The target is a MerR family transcriptional regulator from Gammaproteobacteria.

Target sequence: MYTIGKLAEQASINVETVRYYERRGLIEKPEKPHLGYRLYPLATLNRIKFIKRSQDLGFTLEEISNLLSLNDTPCIEGKRNANHTFQS

Starting antibody Fv, numbered sequentially along each chain: VH: QVQLVQSGAEVKKPGSSVKVSCKASGGTSKKYVIGWVRQAPGQGLEWVGSVIPAIDFPNYARKFQGRVTITADKSSNIAYMELTSLRFEDTAVYYCARRGFRPGKGGRLKIGGQIDVWGQGTTVTVSS VL: QSALTQPPSASGSPGQSVTISCTGTYNGGKKFKSVSWYQQHAGKVPKLMIFEVSKRPSGVPDRFSGSKSGNTASLTVSGLQAEDEADYYCSSESVSFIFLVFGGGTKLTVL

Here is the predicted structure of the unmutated complex.
Amino acid sequence: MYTIGKLAEQASINVETVRYYERRGLIEKPEKPHLGYRLYPLATLNRIKFIKRSQDLGFTLEEISNLLSLNDTPCIEGKRNANHTFQS
Amino acid sequence: QVQLVQSGAEVKKPGSSVKVSCKASGGTSKKYVIGWVRQAPGQGLEWVGSVIPAIDFPNYARKFQGRVTITADKSSNIAYMELTSLRFEDTAVYYCARRGFRPGKGGRLKIGGQIDVWGQGTTVTVSS
Amino acid sequence: QSALTQPPSASGSPGQSVTISCTGTYNGGKKFKSVSWYQQHAGKVPKLMIFEVSKRPSGVPDRFSGSKSGNTASLTVSGLQAEDEADYYCSSESVSFIFLVFGGGTKLTVL
Repeated sequence: MYTIGKLAEQASINVETVRYYERRGLIEKPEKPHLGYRLYPLATLNRIKFIKRSQDLGFTLEEISNLLSLNDTPCIEGKRNANHTFQS
Repeated sequence: QVQLVQSGAEVKKPGSSVKVSCKASGGTSKKYVIGWVRQAPGQGLEWVGSVIPAIDFPNYARKFQGRVTITADKSSNIAYMELTSLRFEDTAVYYCARRGFRPGKGGRLKIGGQIDVWGQGTTVTVSS
Repeated sequence: QSALTQPPSASGSPGQSVTISCTGTYNGGKKFKSVSWYQQHAGKVPKLMIFEVSKRPSGVPDRFSGSKSGNTASLTVSGLQAEDEADYYCSSESVSFIFLVFGGGTKLTVL
């Protein structure tokens, strides 16, 4: 689990970029705990790394959103396994 | 200059699986898509799915979801298509196909709409 | 999810011009944009003849030309030769840029 600062550090981006991805709906914003900071799972870090790799290849955020929507279809066995590469 | 060389013909029984390989040689760009197109005897061309090897992003046509897995090994420049639970109607020639990137708006790259290189095809026959 | 409709056959005599149509069925609000054409001789792999509606790859004769009006693309083969006898397929991007859709194919016969 990562705070937003650790998440940004591990993904080699700034915190404002993480918040921008949240506003664009590219990543999910976790619920705030009673005390302390919001905590992001490893899956969110891997998703940010995918977004960054795709941007480095010259994909726009709109194109990346379209790619991610293909992976966000309703749960069907095999399709989630095919998308596990986002977590590596 | 880019060439795609596929594995040899396969004869399979219904309910089994096939895995076809596609090796890319020549060319210098790592920004490409490897797609798979099939053609049943006497029929037209049908898109199966693809992978973007650089970001390891597979995608499948709805008809094949749940039965197809498309992968790529960047180190060897080989892509694979595995089709499971084979049926008689899966009898076809399976082509691997390369799509390049083209300039998009603002200098960004975009996946080209055309297949610029075809593999030689792999005949898969599903027979009892 | 778009469908591409081609006539199942076309024919012409040597030296004449033949036009093959490809009509997109509009689905999901996506417009029919980038069109490619492939030639396939019997028993051979397809070969790209036209891309981006009207562009020819290096090595494709200029007697092959492409155009588009609305949701209909056209491949025109002028100066028809016996070697042009083949199946011709149009292709376009689906609703998503990652998927391709093919027309059903047109068998071109040179009389």

Every structure and every effect of a swap here comes from computer prediction, not from measurement.

## Round 1: The first loops

We begin with heavy Thr28→Ser / light Gly28→Asp / light Phe32→Tyr, in CDR-H1 and CDR-L1. None of the old residues steadily touches the target.

Predicted binding is essentially unchanged. The antibody repositions, but the new side chains also stay off the target, which probably explains their indifference. The starting design remains the incumbent.

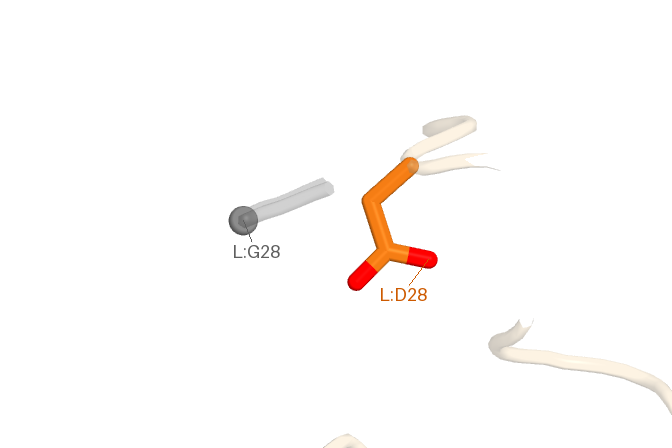
Light Gly28→Asp, with the old binder overlaid on the new pose, old side chain gray and new orange; target residues, blue in these close-ups, are too distant to appear. Here and below, any dashes link polar atoms that lie close in one sampled model; the text follows the consensus of the predictions, so the two can differ.

## Round 2: Moving prolines

Next come heavy Pro58→Thr / light Val95→Leu / light Phe99→Pro. Only light Phe99, in CDR-L3, has a steady partner, target Leu70.

This variant is predicted to bind more tightly, and all three swaps carry forward. In an adjusted pose, heavy Thr58 hydrogen-bonds through its backbone to target Asn71 and Thr85. Neighbouring heavy Asn59 gains target Leu70 and a hydrogen bond to Asn71. Light Pro99 keeps target Leu70, while light Leu95 finds no steady partner. Removing proline's backbone constraint may help CDR-H2 settle, though no swap is tested alone.

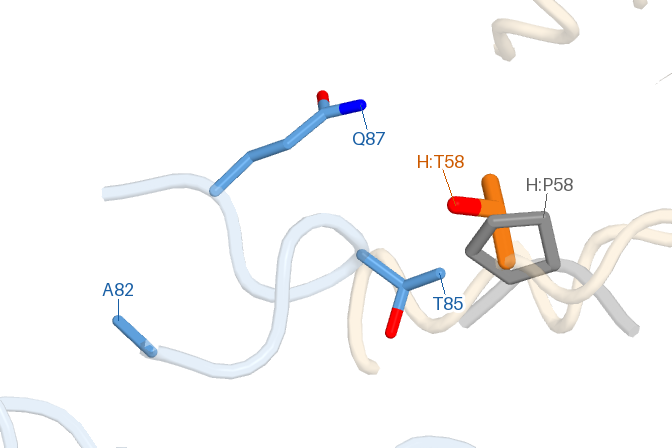
Heavy Pro58→Thr, with target Ala82, Thr85 and Gln87.

## Round 3: Along CDR-H2

Consider heavy Ile55→Thr / Thr58→Ile / Asn59→Pro. Heavy Ile55 nestles against target Phe50, Ser54, Leu57 and Phe59, its backbone bonding to Arg53. Heavy Thr58 and Asn59 both hydrogen-bond to target Asn71.

Much weaker binding is predicted, and the incumbent stays. No reliable complex emerges. Plausibly, threonine is too small and polar for that greasy patch, while proline removes an amide side chain and stiffens the loop.

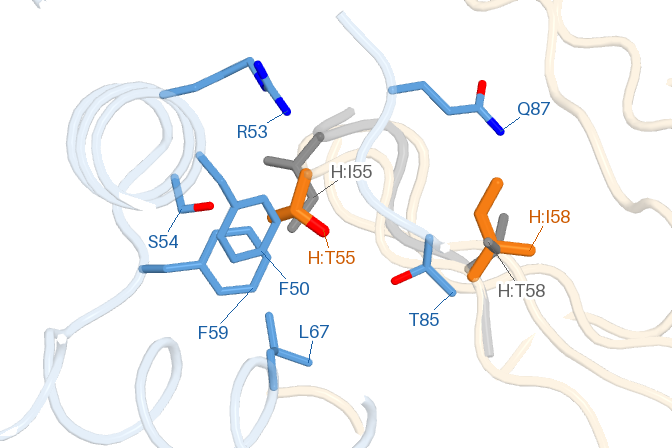
Heavy Ile55→Thr / Thr58→Ile, overlaid on the earlier pose, with target residues including Phe50, Arg53, Phe59 and Thr85.

## Round 4: Redistributing bulk

Now take heavy Ala54→Leu / Ile55→Tyr / Phe57→Ser. Heavy Ala54 grazes target Leu57, beside heavy Ile55's patch. Heavy Phe57 lies against target Phe50, Leu67, Leu70, Asn71 and Phe86.

The variant is predicted to bind far more weakly and is dropped. Its placement is too uncertain to read contacts. Leucine and tyrosine may crowd the target's helix, while serine gives up a broad hydrophobic face.

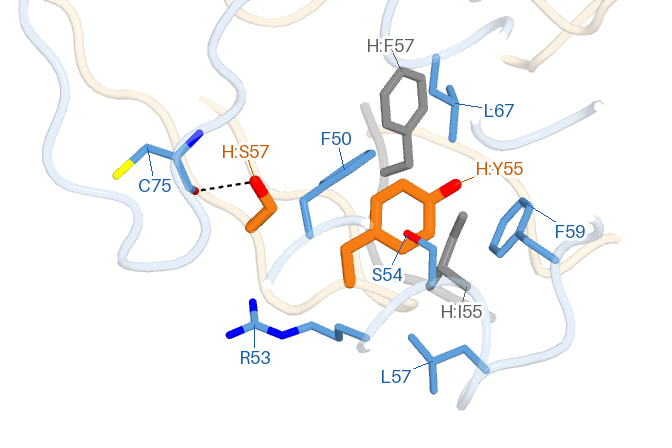
Heavy Ile55→Tyr / Phe57→Ser, with target residues including Phe50, Ser54, Leu57 and Leu67.

## Round 5: The third loops

We turn to heavy Phe101→Leu / heavy Leu109→Val / light Phe97→Met. In CDR-H3, Phe101 touches target Phe59 and Leu109 brushes target Glu63. Light Phe97 rests on target Leu67.

Predicted binding tightens, making this the incumbent. Light Met97 reaches target Glu63 as well as Leu67. Neither new heavy residue makes steady contact, but as the antibody resettles, heavy Ile52 picks up target Phe59. Flexible methionine may fit this helix better than a rigid ring, though the credit belongs to the trio.

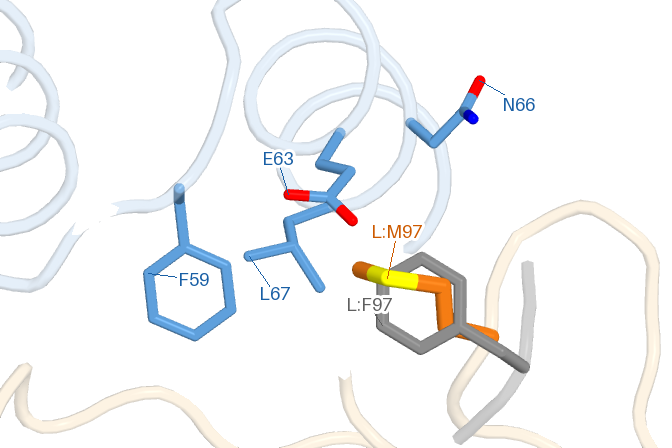
Light Phe97→Met, with target Phe59, Glu63, Asn66 and Leu67.

## Round 6: Around target Leu70

The swaps are heavy Ile52→Pro / heavy Asn59→Asp / light Ser96→Asn. Heavy Ile52 touches target Phe59 and Leu67, heavy Asn59 meets target Leu70 and Asn71, and light Ser96 sits against target Asn66 and Leu70.

The prediction is for much weaker binding, so nothing carries forward. There is no dependable pose. Proline could distort CDR-H2, and aspartate puts a charge beside a leucine while losing the amide's hydrogen-bond donor.

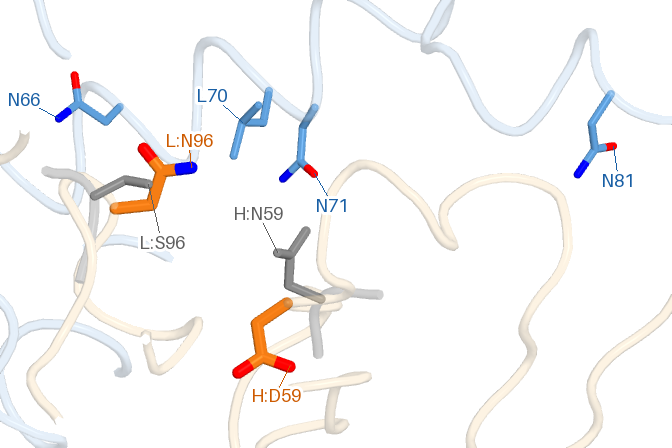
Light Ser96→Asn / heavy Asn59→Asp, with target Asn66, Leu70, Asn71 and Asn81.

## Round 7: More polar side chains

Here we have heavy Phe57→Tyr / light Ser96→Asn / light Pro99→Arg. Heavy Phe57 contacts target Phe50, Leu67, Leu70 and Asn71. Both light residues adjoin target Leu70, with Ser96 also reaching Asn66.

This combination is predicted to bind more weakly and is set aside. Heavy Tyr57 hydrogen-bonds to target Leu67's backbone but leaves Leu70 and Asn71. The light residues keep their partners, yet the complex rearranges: heavy Thr58 loses its bond to target Asn71, and heavy Asn59 loses target Leu70. Larger light side chains may be nudging CDR-H2 away.

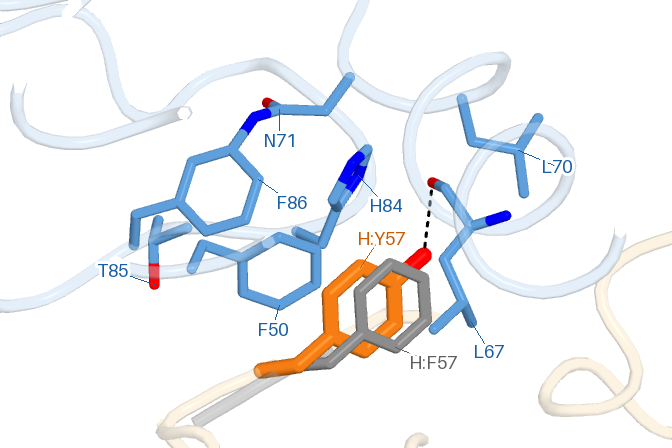
Heavy Phe57→Tyr, with target residues including Phe50, Leu67, Leu70 and Asn71.

## Round 8: Within CDR-L3

Try light Ser94→Gly / Ser96→Asn / Ile98→Ala. Light Ser94 has no steady partner, Ser96 meets target Asn66 and Leu70, and Ile98 spans target Leu67 and Leu70.

Binding is predicted to weaken, and the incumbent holds. Light Asn96 and Ala98 retain only target Leu70, and heavy Ile52 slips off target Phe59. Alanine is probably too short to cover both leucines, and glycine may loosen the loop.

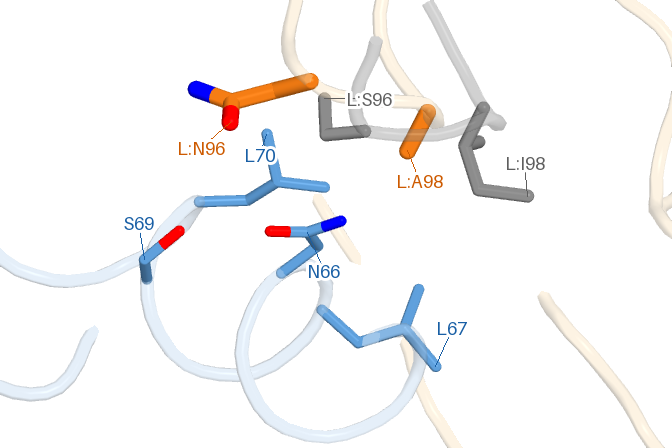
Light Ser96→Asn / Ile98→Ala, with target Asn66, Leu67, Ser69 and Leu70.

## Round 9: Branches and a charge

Next are heavy Phe57→Ile / heavy Thr58→Val / light Ser96→Arg. The old heavy pair covers target Phe50, Leu67 and Leu70 and bonds to Asn71, while light Ser96 borders target Asn66 and Leu70.

Predicted binding becomes far weaker, and we keep the incumbent. Heavy Ile57 retains only target Phe50, and both heavy-chain hydrogen bonds to target Asn71 vanish. In the altered pose, light Arg96 bonds to target Ser69 and Thr73, and heavy Lys110 forms a salt bridge with target Glu62. These polar gains apparently cannot replace the original grip.

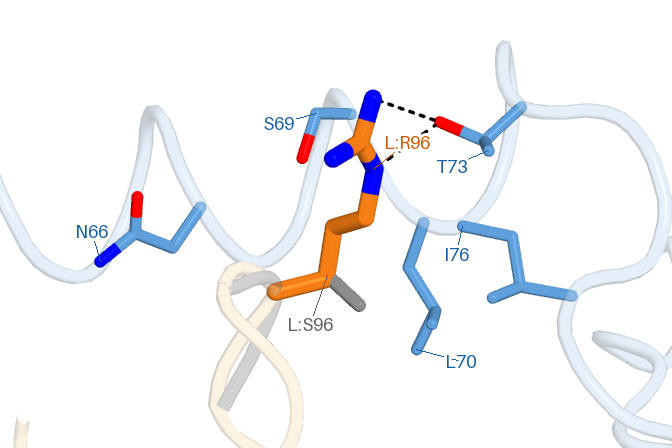
Light Ser96→Arg, with the old binder overlaid on the new pose, near target residues including Ser69, Leu70 and Thr73.

## Round 10: Leucines and a proline

We move to heavy Phe57→Leu / heavy Asn59→Pro / light Ile98→Leu. All three old residues touch target Leu70, and the heavy pair also engages target Asn71.

This one is predicted to bind much more weakly and is discarded. The modelled arrangement is unreliable. Leucine may not substitute for a flat ring, but heavy Pro59, shared with round 3, is another suspect.

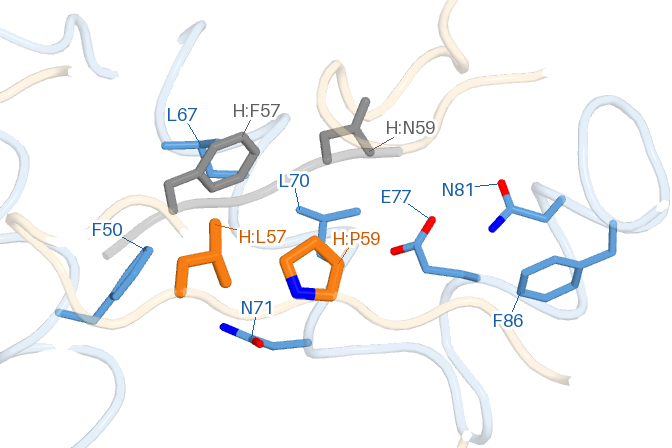
Heavy Phe57→Leu / Asn59→Pro, with target residues including Phe50, Leu67, Leu70 and Asn71.

## Round 11: Larger CDR-H2 residues

Now come heavy Phe57→Trp / heavy Asn59→Arg / light Pro99→Ser. Again the old residues converge on target Leu70, with heavy Asn59 bonding to target Asn71.

The incumbent stays, as the variant's predicted binding is far weaker. Heavy Trp57 still covers target Phe50, Leu67 and Leu70, but heavy positions 57 to 59 all lose target Asn71. Heavy Arg59 only skims the surface, and light Ser99 has no steady contact. The extra bulk likely displaces the loop.

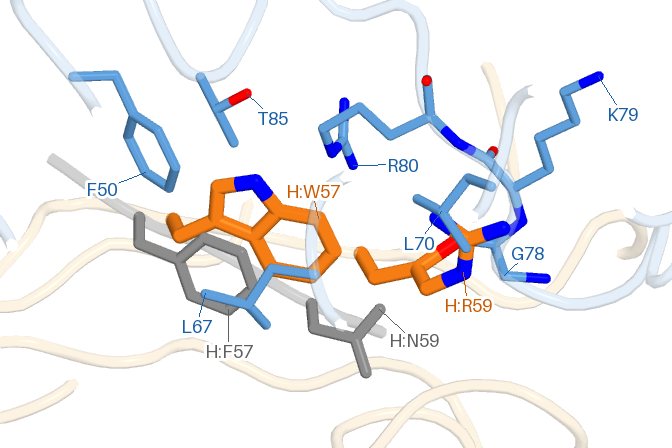
Heavy Phe57→Trp / Asn59→Arg, with target residues including Phe50, Leu67, Leu70 and Thr85.

## Round 12: Shorter side chains

Consider heavy Asn59→Thr / heavy Arg108→His / light Pro99→Ala. Heavy Asn59 and light Pro99 flank target Leu70, and heavy Arg108 lightly touches target Gly58 and Thr60.

Weaker binding is predicted, so the incumbent continues. Heavy His108 settles against target Thr60 and heavy Thr59 keeps target Leu70, but light Ala99 disengages. The bonds from heavy positions 58 and 59 to target Asn71 disappear, perhaps because threonine lacks asparagine's reach.

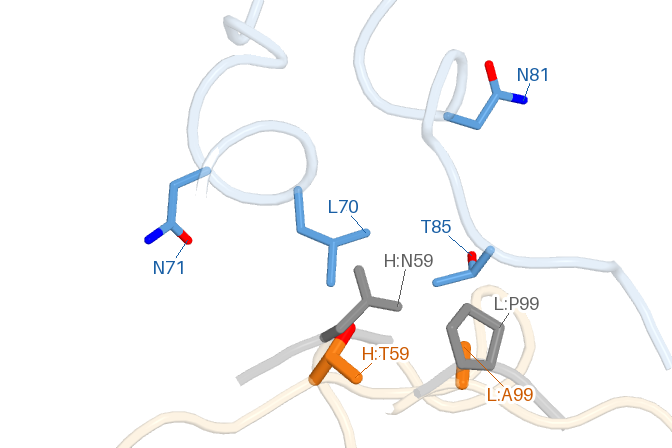
Heavy Asn59→Thr / light Pro99→Ala, with target Leu70, Asn71, Asn81 and Thr85.

## Round 13: Across the heavy loops

The swaps are heavy Lys30→Asn / Phe57→Tyr / Gly100→Leu. Only heavy Phe57 has steady partners: target Phe50, Leu67, Leu70 and Asn71.

The variant is predicted to bind more tightly and becomes the incumbent. Heavy Tyr57 gives up target Leu70 but keeps the others and hydrogen-bonds to Leu67's backbone. Heavy Asn30 and Leu100 make no steady contact, yet heavy Lys31, Ala54 and Val109 close onto target Leu57 as heavy Ile52 withdraws. Tyrosine made the same bond in round 7, so its company probably matters; heavy Leu100 might reshape CDR-H3.

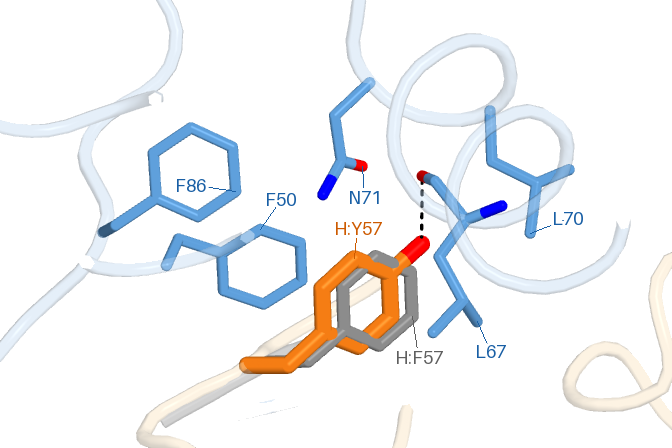
Heavy Phe57→Tyr, with target Phe50, Leu67, Leu70, Asn71 and Phe86.

## Round 14: Glycine and two charges

Take heavy Tyr57→Gly / light Leu95→Lys / light Ser96→Asp. Heavy Tyr57 engages target Phe50, Leu67 and Asn71. Light Leu95 grazes target Asn66, and light Ser96 touches target Leu70.

Predicted binding weakens sharply, and the swaps are dropped. Heavy Gly57 scarcely reaches the target, and the bond to target Asn71 from heavy Asn59 is lost, although heavy Thr58 gains one. Light Lys95 has no steady partner, while light Asp96 sits against target Leu70. An emptied ring site and a charge beside leucine could both be costly.

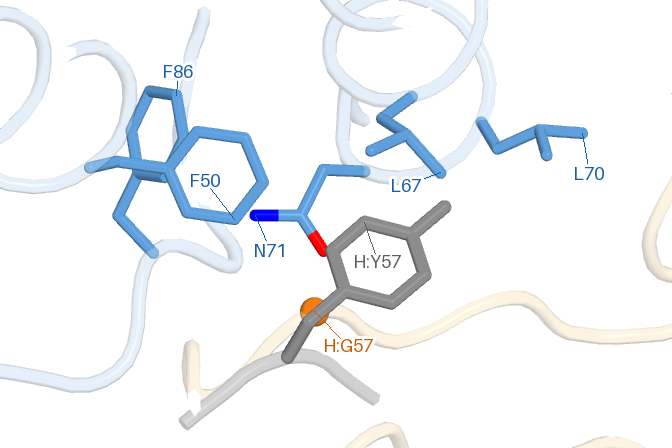
Heavy Tyr57→Gly, with target Phe50, Leu67, Leu70, Asn71 and Phe86.

## Round 15: Conservative exchanges

Here are heavy Tyr57→Phe / heavy Leu101→Met / light Leu95→Val. Heavy Tyr57 bonds to target Leu67's backbone, heavy Leu101 brushes target Leu57 and Phe59, and light Leu95 brushes target Asn66.

The variant is predicted to bind about as tightly, leaving the incumbent in place. Heavy Phe57 loses the hydrogen bond but regains target Leu70. Heavy Met101 presses against target Leu57 and Phe59, while heavy Lys31 and Val109 release Leu57. Gains and losses seem to cancel, suggesting the ring matters more than its hydroxyl.

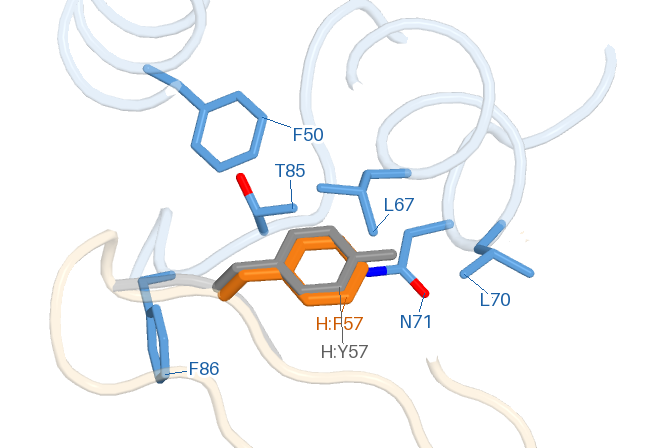
Heavy Tyr57→Phe, with target residues including Phe50, Leu67, Leu70 and Asn71.

## What the target wants

The best design, combining rounds 2, 5 and 13, is predicted to bind far more tightly than the start, with a confidently modelled interface.

Final sequence: VH: QVQLVQSGAEVKKPGSSVKVSCKASGGTSNKYVIGWVRQAPGQGLEWVGSVIPAIDYTNYARKFQGRVTITADKSSNIAYMELTSLRFEDTAVYYCARRLLRPGKGGRVKIGGQIDVWGQGTTVTVSS VL: QSALTQPPSASGSPGQSVTISCTGTYNGGKKFKSVSWYQQHAGKVPKLMIFEVSKRPSGVPDRFSGSKSGNTASLTVSGLQAEDEADYYCSSESLSMIPLVFGGGTKLTVL

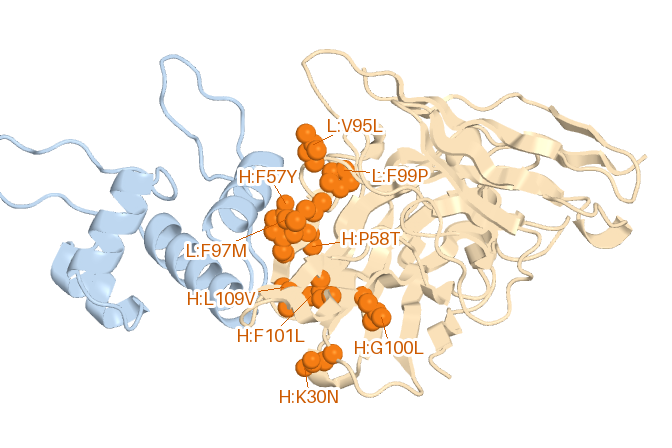
The final complex, target pale blue and binder pale orange, with side chains changed from the start as orange spheres.

The predictions favor hydrophobic coverage, edged with neutral hydrogen bonds. In CDR-H2, they favor Ile55 against target Phe50, Leu57 and Phe59, tyrosine or phenylalanine at heavy 57 against target Phe50 and Leu67, and heavy Thr58 and Asn59 bonding to target Asn71.

On either side, they favor compact or flexible uncharged residues. Heavy Val109 and Ile111 cover target Phe59, light Met97 and Ile98 cover target Leu67, and light Ser96 and Pro99 meet target Leu70.

Since swaps came in groups, the cautions are inferences: avoid new prolines in CDR-H2, non-aromatic residues or tryptophan at heavy 57, replacing heavy Asn59, and crowding target Leu70 with charged side chains.